The target is a BLUF domain-containing protein from Sphingomonadaceae.

Target sequence: MYLRLVYISTMRRPLDEAECTQILAASRRNNGADGITGLLVAGGNRFLQLLEGPAAVVERCFHRIGRDPRHFAVVTLDRRETSERQCPDWAMGFLPGGCAADGASLGEIVEALVGPIADKNLKAQFTGFAQIQSAA

Starting binder sequence: MKEEVIELIRKSLEKLRTNYEARGDDEHARLISKLLSVDNWADIDIDELRPIEEQDEIFQTEIEAVMIHIAALRQLQ

Predicted structure:
């Protein structure tokens, strides 16, 4: 049985690409060791994240994330217990400020990241996030 | 499929209304109640929510969560 948790949070201040890269690298290391897979997307001043894995580990990870001083206002969008894992590996996407300056839009990045996910409701939450951030 | 996103929107709006009621913000609680009463939540104007999101430092992220769910519902139609 797996816990799937989708949440959004607000960056305490804008992060540059290097800072976001460090966050993603730390997340990959920590989540890989715990058997957590998922997806992390940054757009505007928000993070949108999917965590999927054994429930106790995901809960512990989520509580640790809630204490991270780099963001606040952590809000759960979707929480489900499931026997089917949707995200087999850790994946990440990043476009701070919602800028398309370096060729890829947030929408394009998100569509590539969610490609392996079969659950259409889960995908739509991420593509919806990209849409909201792009319109801002 | 759509029904799952509709339930997420309902839960998010109900939670947001409860938060506003607890803060004593009756004006925004009434707005959320109005949104809960619409027949088709894909038709909710996200631009109606955006000014509230910009003004509310405490609940702005919760409001964006609703906006994300509405955008998701529209994509599933």
């Amino acid at each position: 049985m797996y816990l799937r948790l989708v949440y959004i949070s607000t960056m305490r201040r804008p992060l540059d690409e290097a800072e976001c890269t460090q966050i993603l690298a730390a997340s990959r290391r920590n989540n890989g060791a715990d058997g957590i897979t998922g997806l992390l997307v940054a757009g505007g001043n928000r993070f949108l994240q999917l965590l999927e894995g054994p429930a106790a580990v995901v809960e512990r990870c989520f509580h640790r994330i809630g204490r991270d001083p780099r963001h606040f206002a952590v809000v759960t969008l979707d929480r489900r217990e499931t026997s089917e894992r949707q995200c087999p590996d850790w994946a990440m996407g990043f476009l701070p400020g919602g800028c398309a300056a370096d060729g890829a839009s947030l929408g394009e990045i998100v569509e590539a990241l969610v490609g392996p996910i079969a659950d259409k409701n889960l995908k739509a939450q991420f593509t919806g996030f990209a849409q909201i951030q792009s319109a801002a | 499929m759509k029904e799952e996103v509709i339930e997420l929107i309902r839960k998010s709006l109900e939670k947001l209304r409860t938060n506003y009621e607890a803060r004593g913000d009756d004006e925004h609680a009434r707005l959320i109640s109005k949104l809960l009463s619409v027949d088709n939540w894909a038709d909710i104007d996200i631009d109606e929510l955006r000014p509230i999101e910009e003004q509310d430092e405490i609940f702005q992220t919760e409001i964006e969560a609703v906006m994300i769910h509405i955008a998701a519902l529209r994509q599933l139609q």

All structures and binding outcomes described here are computed predictions, not laboratory measurements.

What happens when E62D and I68V shorten two side chains on the binder's fourth helix?

Predicted affinity stays about the same, and the starting design is kept. D62 only grazes the target's V75, against which E62 rested, while V68 still meets the target's L77, Q125 and F129. The smaller hydrophobic side chain appears able to cover much the same patch.

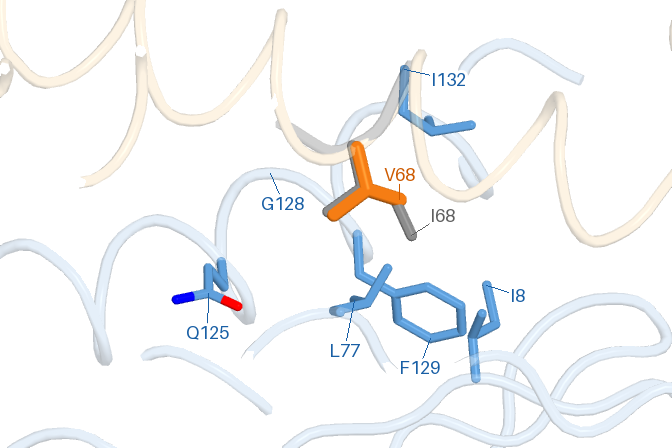
I68V near the target's L77, Q125 and F129, with the old side chain gray, the new one orange and target residues blue. In every panel, a dashed line is a polar contact in that particular model; the description keeps to bonds found in a majority of the models.

How does the binder fare with E4W in its first helix and Q75N in its fourth?

There is little change in predicted affinity, so neither substitution is carried forward. W4 trades a hydrogen bond to the target's N121 for packing across its D78, R80 and N121. N75 keeps the hydrogen bonds to the target's T127 and Q131 but no longer lies against T127. The gains and losses may offset each other.

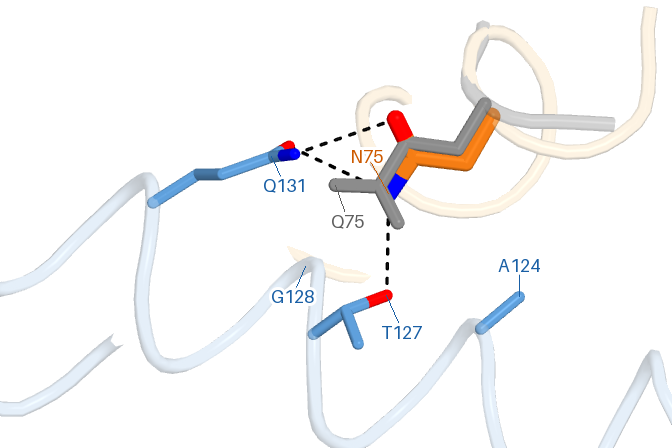
Q75N beside the target's T127 and Q131.

What does Q60D, an added negative charge on the binder's fourth helix, do?

Predicted affinity holds roughly steady, and the starting design stays. Q60 only brushes the target's T10 and R46, whereas D60 forms a salt bridge with R46. The binder's E53 and E64 already pair with that arginine, which may leave little to gain from another acid.

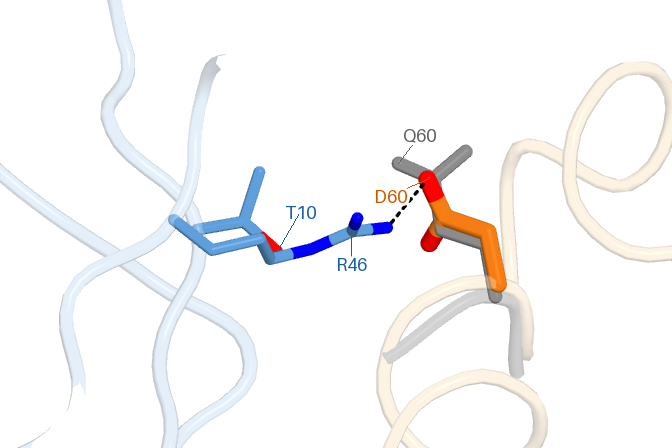
Q60D with the target's T10 and R46.

What if the same helix takes Q60N together with H69L?

Predicted affinity rises, and this variant becomes the best design so far. N60 makes a hydrogen bond to the target's R46 that glutamine did not. L69 gives up histidine's hydrogen bond to the backbone of the target's L77 but stays against L77 and Q125, and the binder's I68 shifts from the target's Q125 to its I132. Leucine plausibly suits a nonpolar neighbour such as L77, though either substitution could account for the gain.

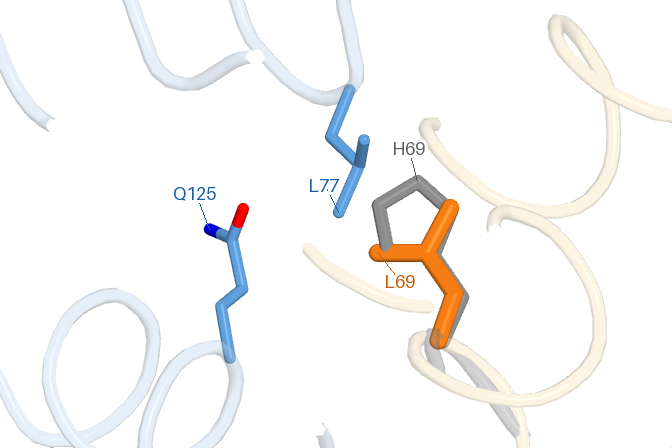
H69L next to the target's L77 and Q125.

With N60 and L69 in place, what follows from L8N and N60E?

Predicted affinity falls sharply, and both are discarded. In the first helix, N8 replaces leucine's packing against the target's D78 with a hydrogen bond. E60 finds no lasting partner, so the bond from position 60 to the target's R46 disappears, as does the salt bridge from the binder's E53. The weaker hold on R46 is a likely cause, but the two substitutions are not separated here.

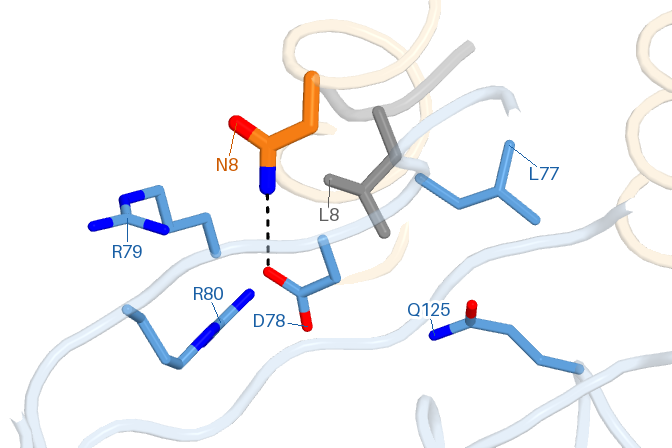
L8N near the target's L77, D78 and R80.

How do L8K and I68L compare with the best design so far?

They decrease predicted affinity and are not kept. K8 forms a salt bridge with the target's D78, but also brings its positive charge close to the target's R80. L68 retains the target's L77 and F129 while exchanging I132 for Q125, and the binder's A65 loses touch with L77. Charge repulsion or the different branching of leucine could outweigh the new salt bridge.

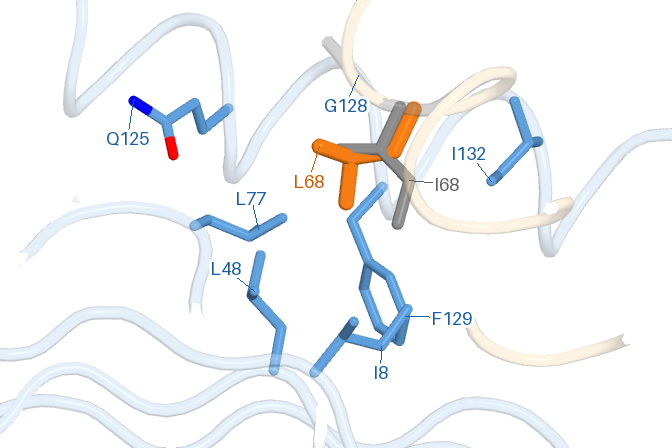
I68L among the target's L77, Q125, F129 and I132.

What is the effect of E53W in the binder's third helix, combined with L69V?

Predicted affinity falls, so E53 and L69 remain. Tryptophan lies against the target's I132 and A136, at the price of the salt bridge to its R46. V69 has no stable contact where leucine reached the target's L77 and Q125, suggesting that valine is too short. Either loss could matter.

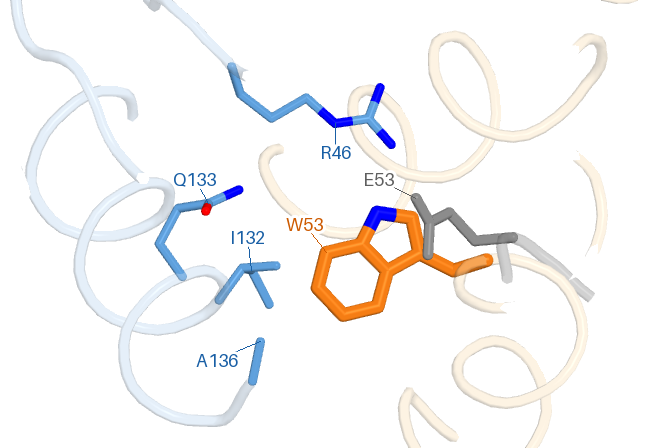
E53W with the target's R46, I132 and A136.

What happens when the binder's first helix receives E4Y and L8N?

Predicted affinity increases, making this the best design so far. E4 sat near the like charge of the target's D119. Tyrosine removes that repulsion, hydrogen bonds to D119 and spreads over the target's D78, R80, D119 and N121. N8 touches the target's D78 as leucine did, and adds hydrogen bonds to it and to the backbone of L77. The binder's K2, Y4 and V5 also make backbone hydrogen bonds with the target's N121.

Neutral hydrogen-bonding groups seem to suit this patch of mixed charges. Since L8N also appeared alongside N60E, that earlier fall probably owed more to N60E, unless N8 depends on Y4.

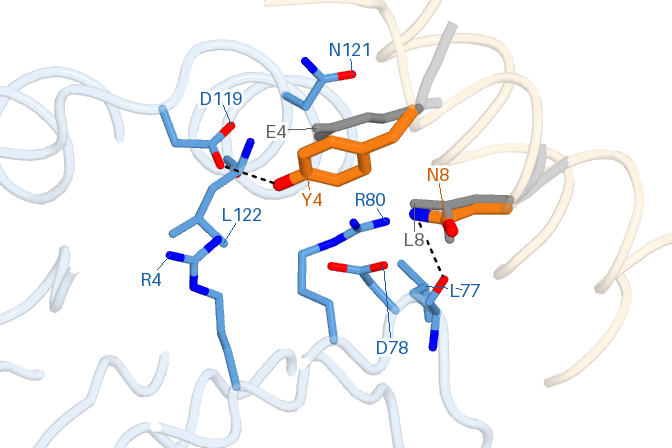
E4Y and L8N facing the target's L77, D78, R80, D119 and N121.

Building on Y4 and N8, what do V5M and K11R do in the same helix?

Predicted affinity decreases, and the pair is dropped. Position 11 has no lasting contact with the target as lysine or arginine. M5 still touches the target's N121, but the backbone hydrogen bonds to it from binder positions 2 and 5 vanish, and Y4 loses the target's D119. The longer methionine may unsettle this end of the helix.

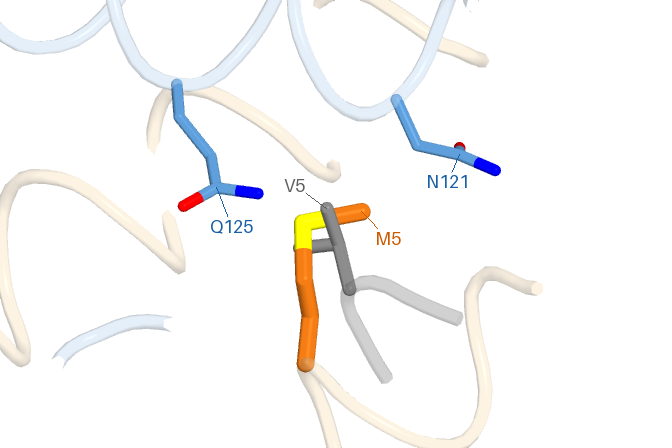
V5M beside the target's N121 and Q125.

What comes of E21R, a charge reversal farther along the binder's first helix?

Predicted affinity is essentially unchanged, and E21 is retained. Neither side chain engages the target steadily, which probably explains why the sign of the charge matters so little.

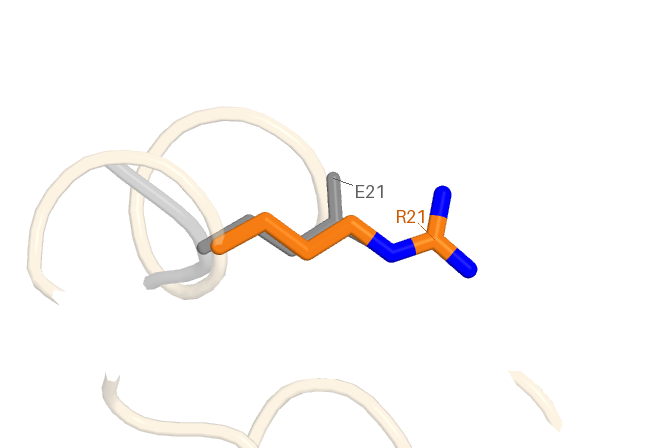
E21R, with no target residue close enough to draw.

How does the design respond to A65Y and M67R in its fourth helix?

There is a large fall in predicted affinity, and neither is adopted. Y65 keeps alanine's contact with the target's L77 and adds hydrogen bonds to that residue's backbone and to the target's Q125. R67 rests on the target's I132, as methionine did. However, the binder's N8 loses its own bond to the L77 backbone, and both Y4 and N8 stop packing against the target's D78. The bulky tyrosine may make its contacts at the first helix's expense, and a charge beside nonpolar I132 may also cost something.

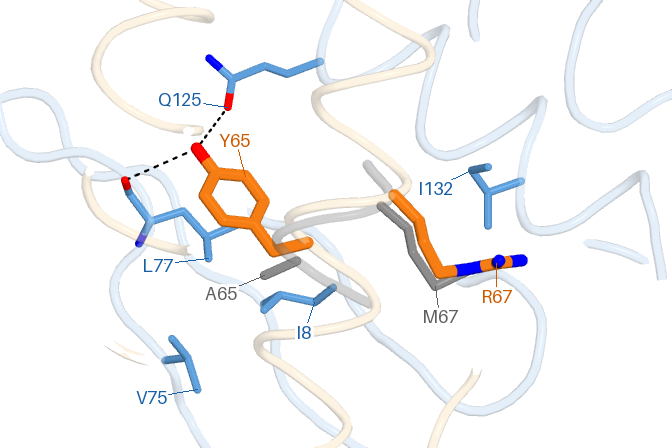
A65Y and M67R near the target's L77, Q125 and I132.

What does A71P do in that same helix?

Predicted affinity falls steeply, so alanine stays. A71 fits against the target's G128 and I132, whereas P71 only skims its Q131 and I132. The binder's A72 and Q75 lose packing too, and its R50 loses a hydrogen bond to the I132 backbone. Proline lacks the amide hydrogen that a helix uses for bonding, so local distortion is a likely cause.

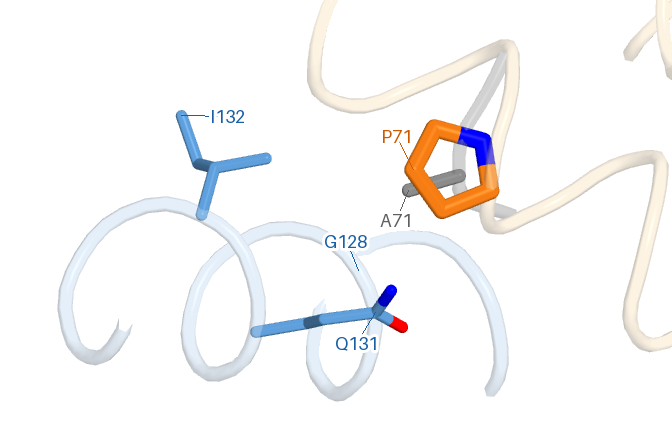
A71P opposite the target's G128, Q131 and I132.

One helical turn farther on, what is the result of Q75R?

Predicted affinity hardly moves, and Q75 is kept. Arginine preserves the hydrogen bonds to the target's T127 and Q131 and adds a salt bridge to its E111, while the binder's R50 loses its bond to the backbone of the target's I132. Salt bridges must compete with water, which may limit the value of this one.

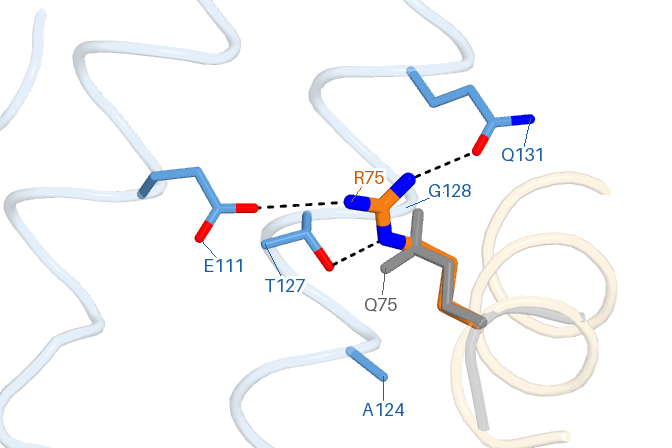
Q75R with the target's E111, T127 and Q131.

What about M1S, in the loop at the binder's N terminus?

Predicted affinity rises, and the variant is now the best design so far. Neither the methionine it replaces nor the new serine holds a steady contact with the target, so the contacts do not explain the gain.

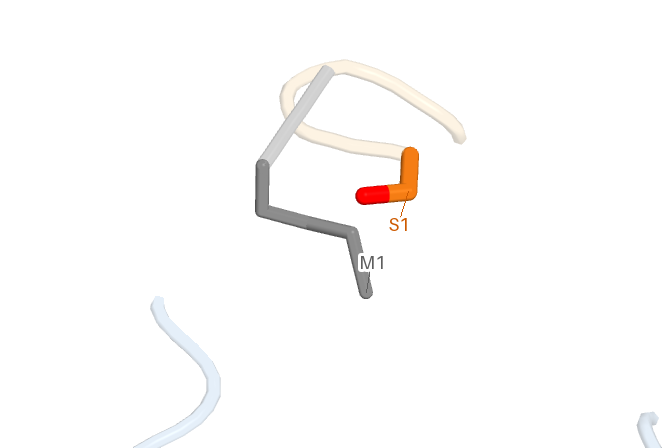
M1S, with the old binder laid onto the new pose and no target residue close enough to draw.

With S1 carried forward, how do E64F and A65Y fare?

Predicted affinity decreases greatly, and both are set aside. F64 extends its packing to the target's F129 and Q133 but gives up glutamate's salt bridge to the target's R46 and hydrogen bond to Q133. Y65 touches the target's I8 as well as L77, while the binder's Y4 stops packing against the target's D78 and R80. Both variants containing A65Y thus disturb the first helix, which casts suspicion on bulk at position 65, although the lost polar bonds could contribute.

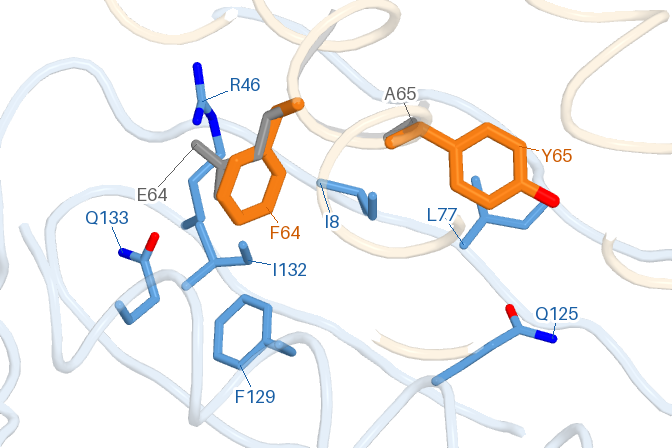
E64F and A65Y among the target's I8, R46, L77, F129 and Q133.

What happens with Y4Q alone in the binder's first helix?

Predicted affinity falls a long way, and tyrosine stays. Y4 covers the target's D78, R80, D119 and N121, with hydrogen bonds that include D119 and the backbone of the target's L122. Glutamine manages only contact with R80 and a hydrogen bond to N121, and the binder's K2 and V5 lose their backbone bonds to N121. This single substitution shows that position 4 matters in the model, probably because the ring both covers the patch and positions its neighbours.

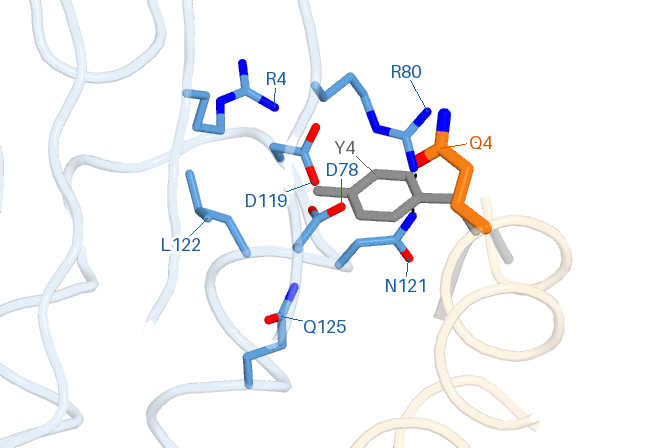
Y4Q facing the target's D78, R80, D119, N121 and L122.

What does removing a charge from the binder's third helix with E53Q do?

It leaves predicted affinity about level and is not carried forward. The salt bridge to the target's R46 dwindles to a glancing contact, but the binder's T61 now touches R46 and hydrogen bonds to it. The bridge from E53 seems dispensable when other residues engage the arginine.

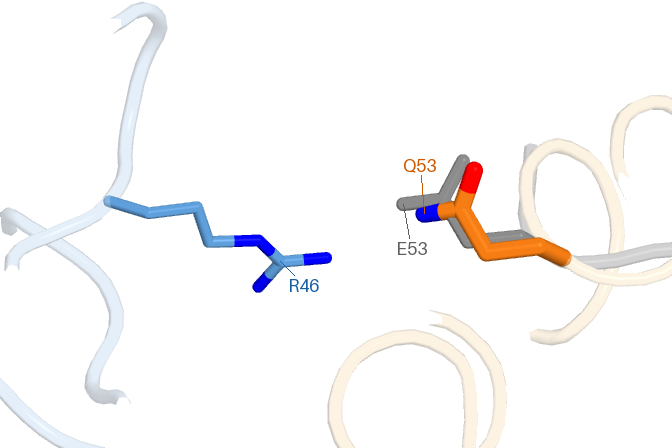
E53Q beside the target's R46.

How does the binder do with K2Q in its opening loop and E64Y in its fourth helix?

Predicted affinity is much the same, so the best design so far stands. Q2 keeps the backbone hydrogen bond to the target's N121. Y64 loses the salt bridge to the target's R46, but keeps a hydrogen bond to its Q133 and adds packing against F129 and Q133. A ring can evidently fit here, suggesting that the fall with E64F and A65Y came from Y65, from phenylalanine's lack of a hydroxyl, or from both.

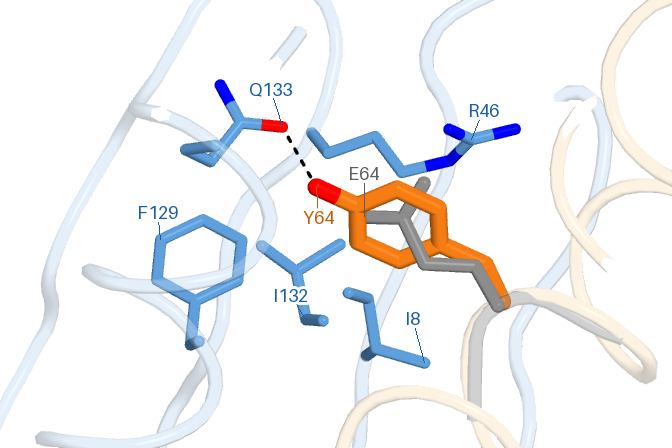
E64Y among the target's I8, R46, F129, I132 and Q133.

What follows from Y4D in the first helix together with N60L in the fourth?

Predicted affinity decreases sharply, and neither is kept. D4 forms a salt bridge with the target's R80 but abandons tyrosine's contacts with its D78, D119, N121 and L122. L60 cannot make asparagine's hydrogen bond and scarcely reaches the target's R46. Given the result of Y4Q, losing tyrosine may be explanation enough, though N60L could add to the cost.

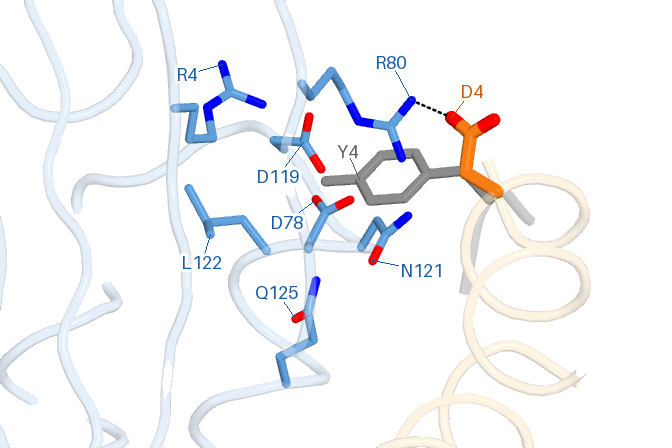
Y4D near the target's D78, R80, D119 and N121.

The best design overall carries M1S, E4Y, L8N, Q60N and H69L. Its predicted affinity is far higher than that of the starting design, and its interface is modelled with confidence.

Final binder sequence: SKEYVIENIRKSLEKLRTNYEARGDDEHARLISKLLSVDNWADIDIDELRPIEEQDEIFNTEIEAVMILIAALRQLQ

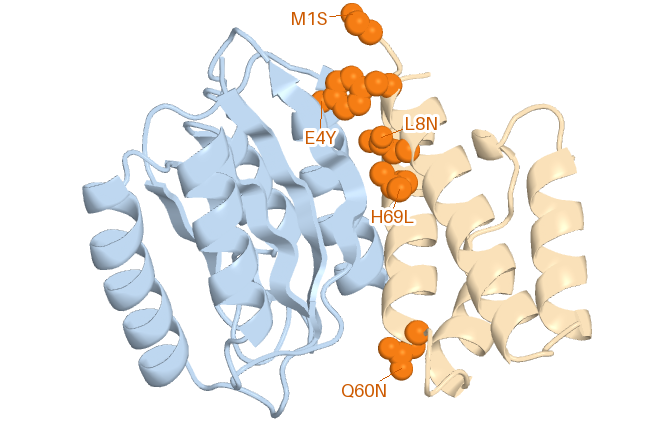
The whole final complex, with the target pale blue, the binder pale orange and the side chains that differ from the start as orange spheres.

The predictions favor a binder whose fourth helix lays nonpolar side chains along the target's L77, G128, F129 and I132. That means alanine at binder positions 65 and 71, isoleucine or valine at 68, and leucine at 69. Polar partners line this strip: a short hydrogen-bonding side chain such as asparagine at 60 for the target's R46, glutamate or tyrosine at 64 for its Q133, and an amide or arginine at 75 for its T127 and Q131.

On the first helix, they favor tyrosine at 4, valine at 5 and asparagine at 8, which together hold the patch around the target's D78, R80, D119 and N121. Serine is preferred to methionine at position 1, for no evident structural reason.

They weigh against proline at 71 and a smaller polar residue in place of Y4. Less certainly, since these came in pairs, they also disfavor bulk at 65, methionine at 5, lysine at 8, valine at 69, and glutamate or leucine at 60. No variant that adds a salt bridge raises predicted affinity, so close fit and neutral hydrogen bonds appear to serve this target better than extra charge.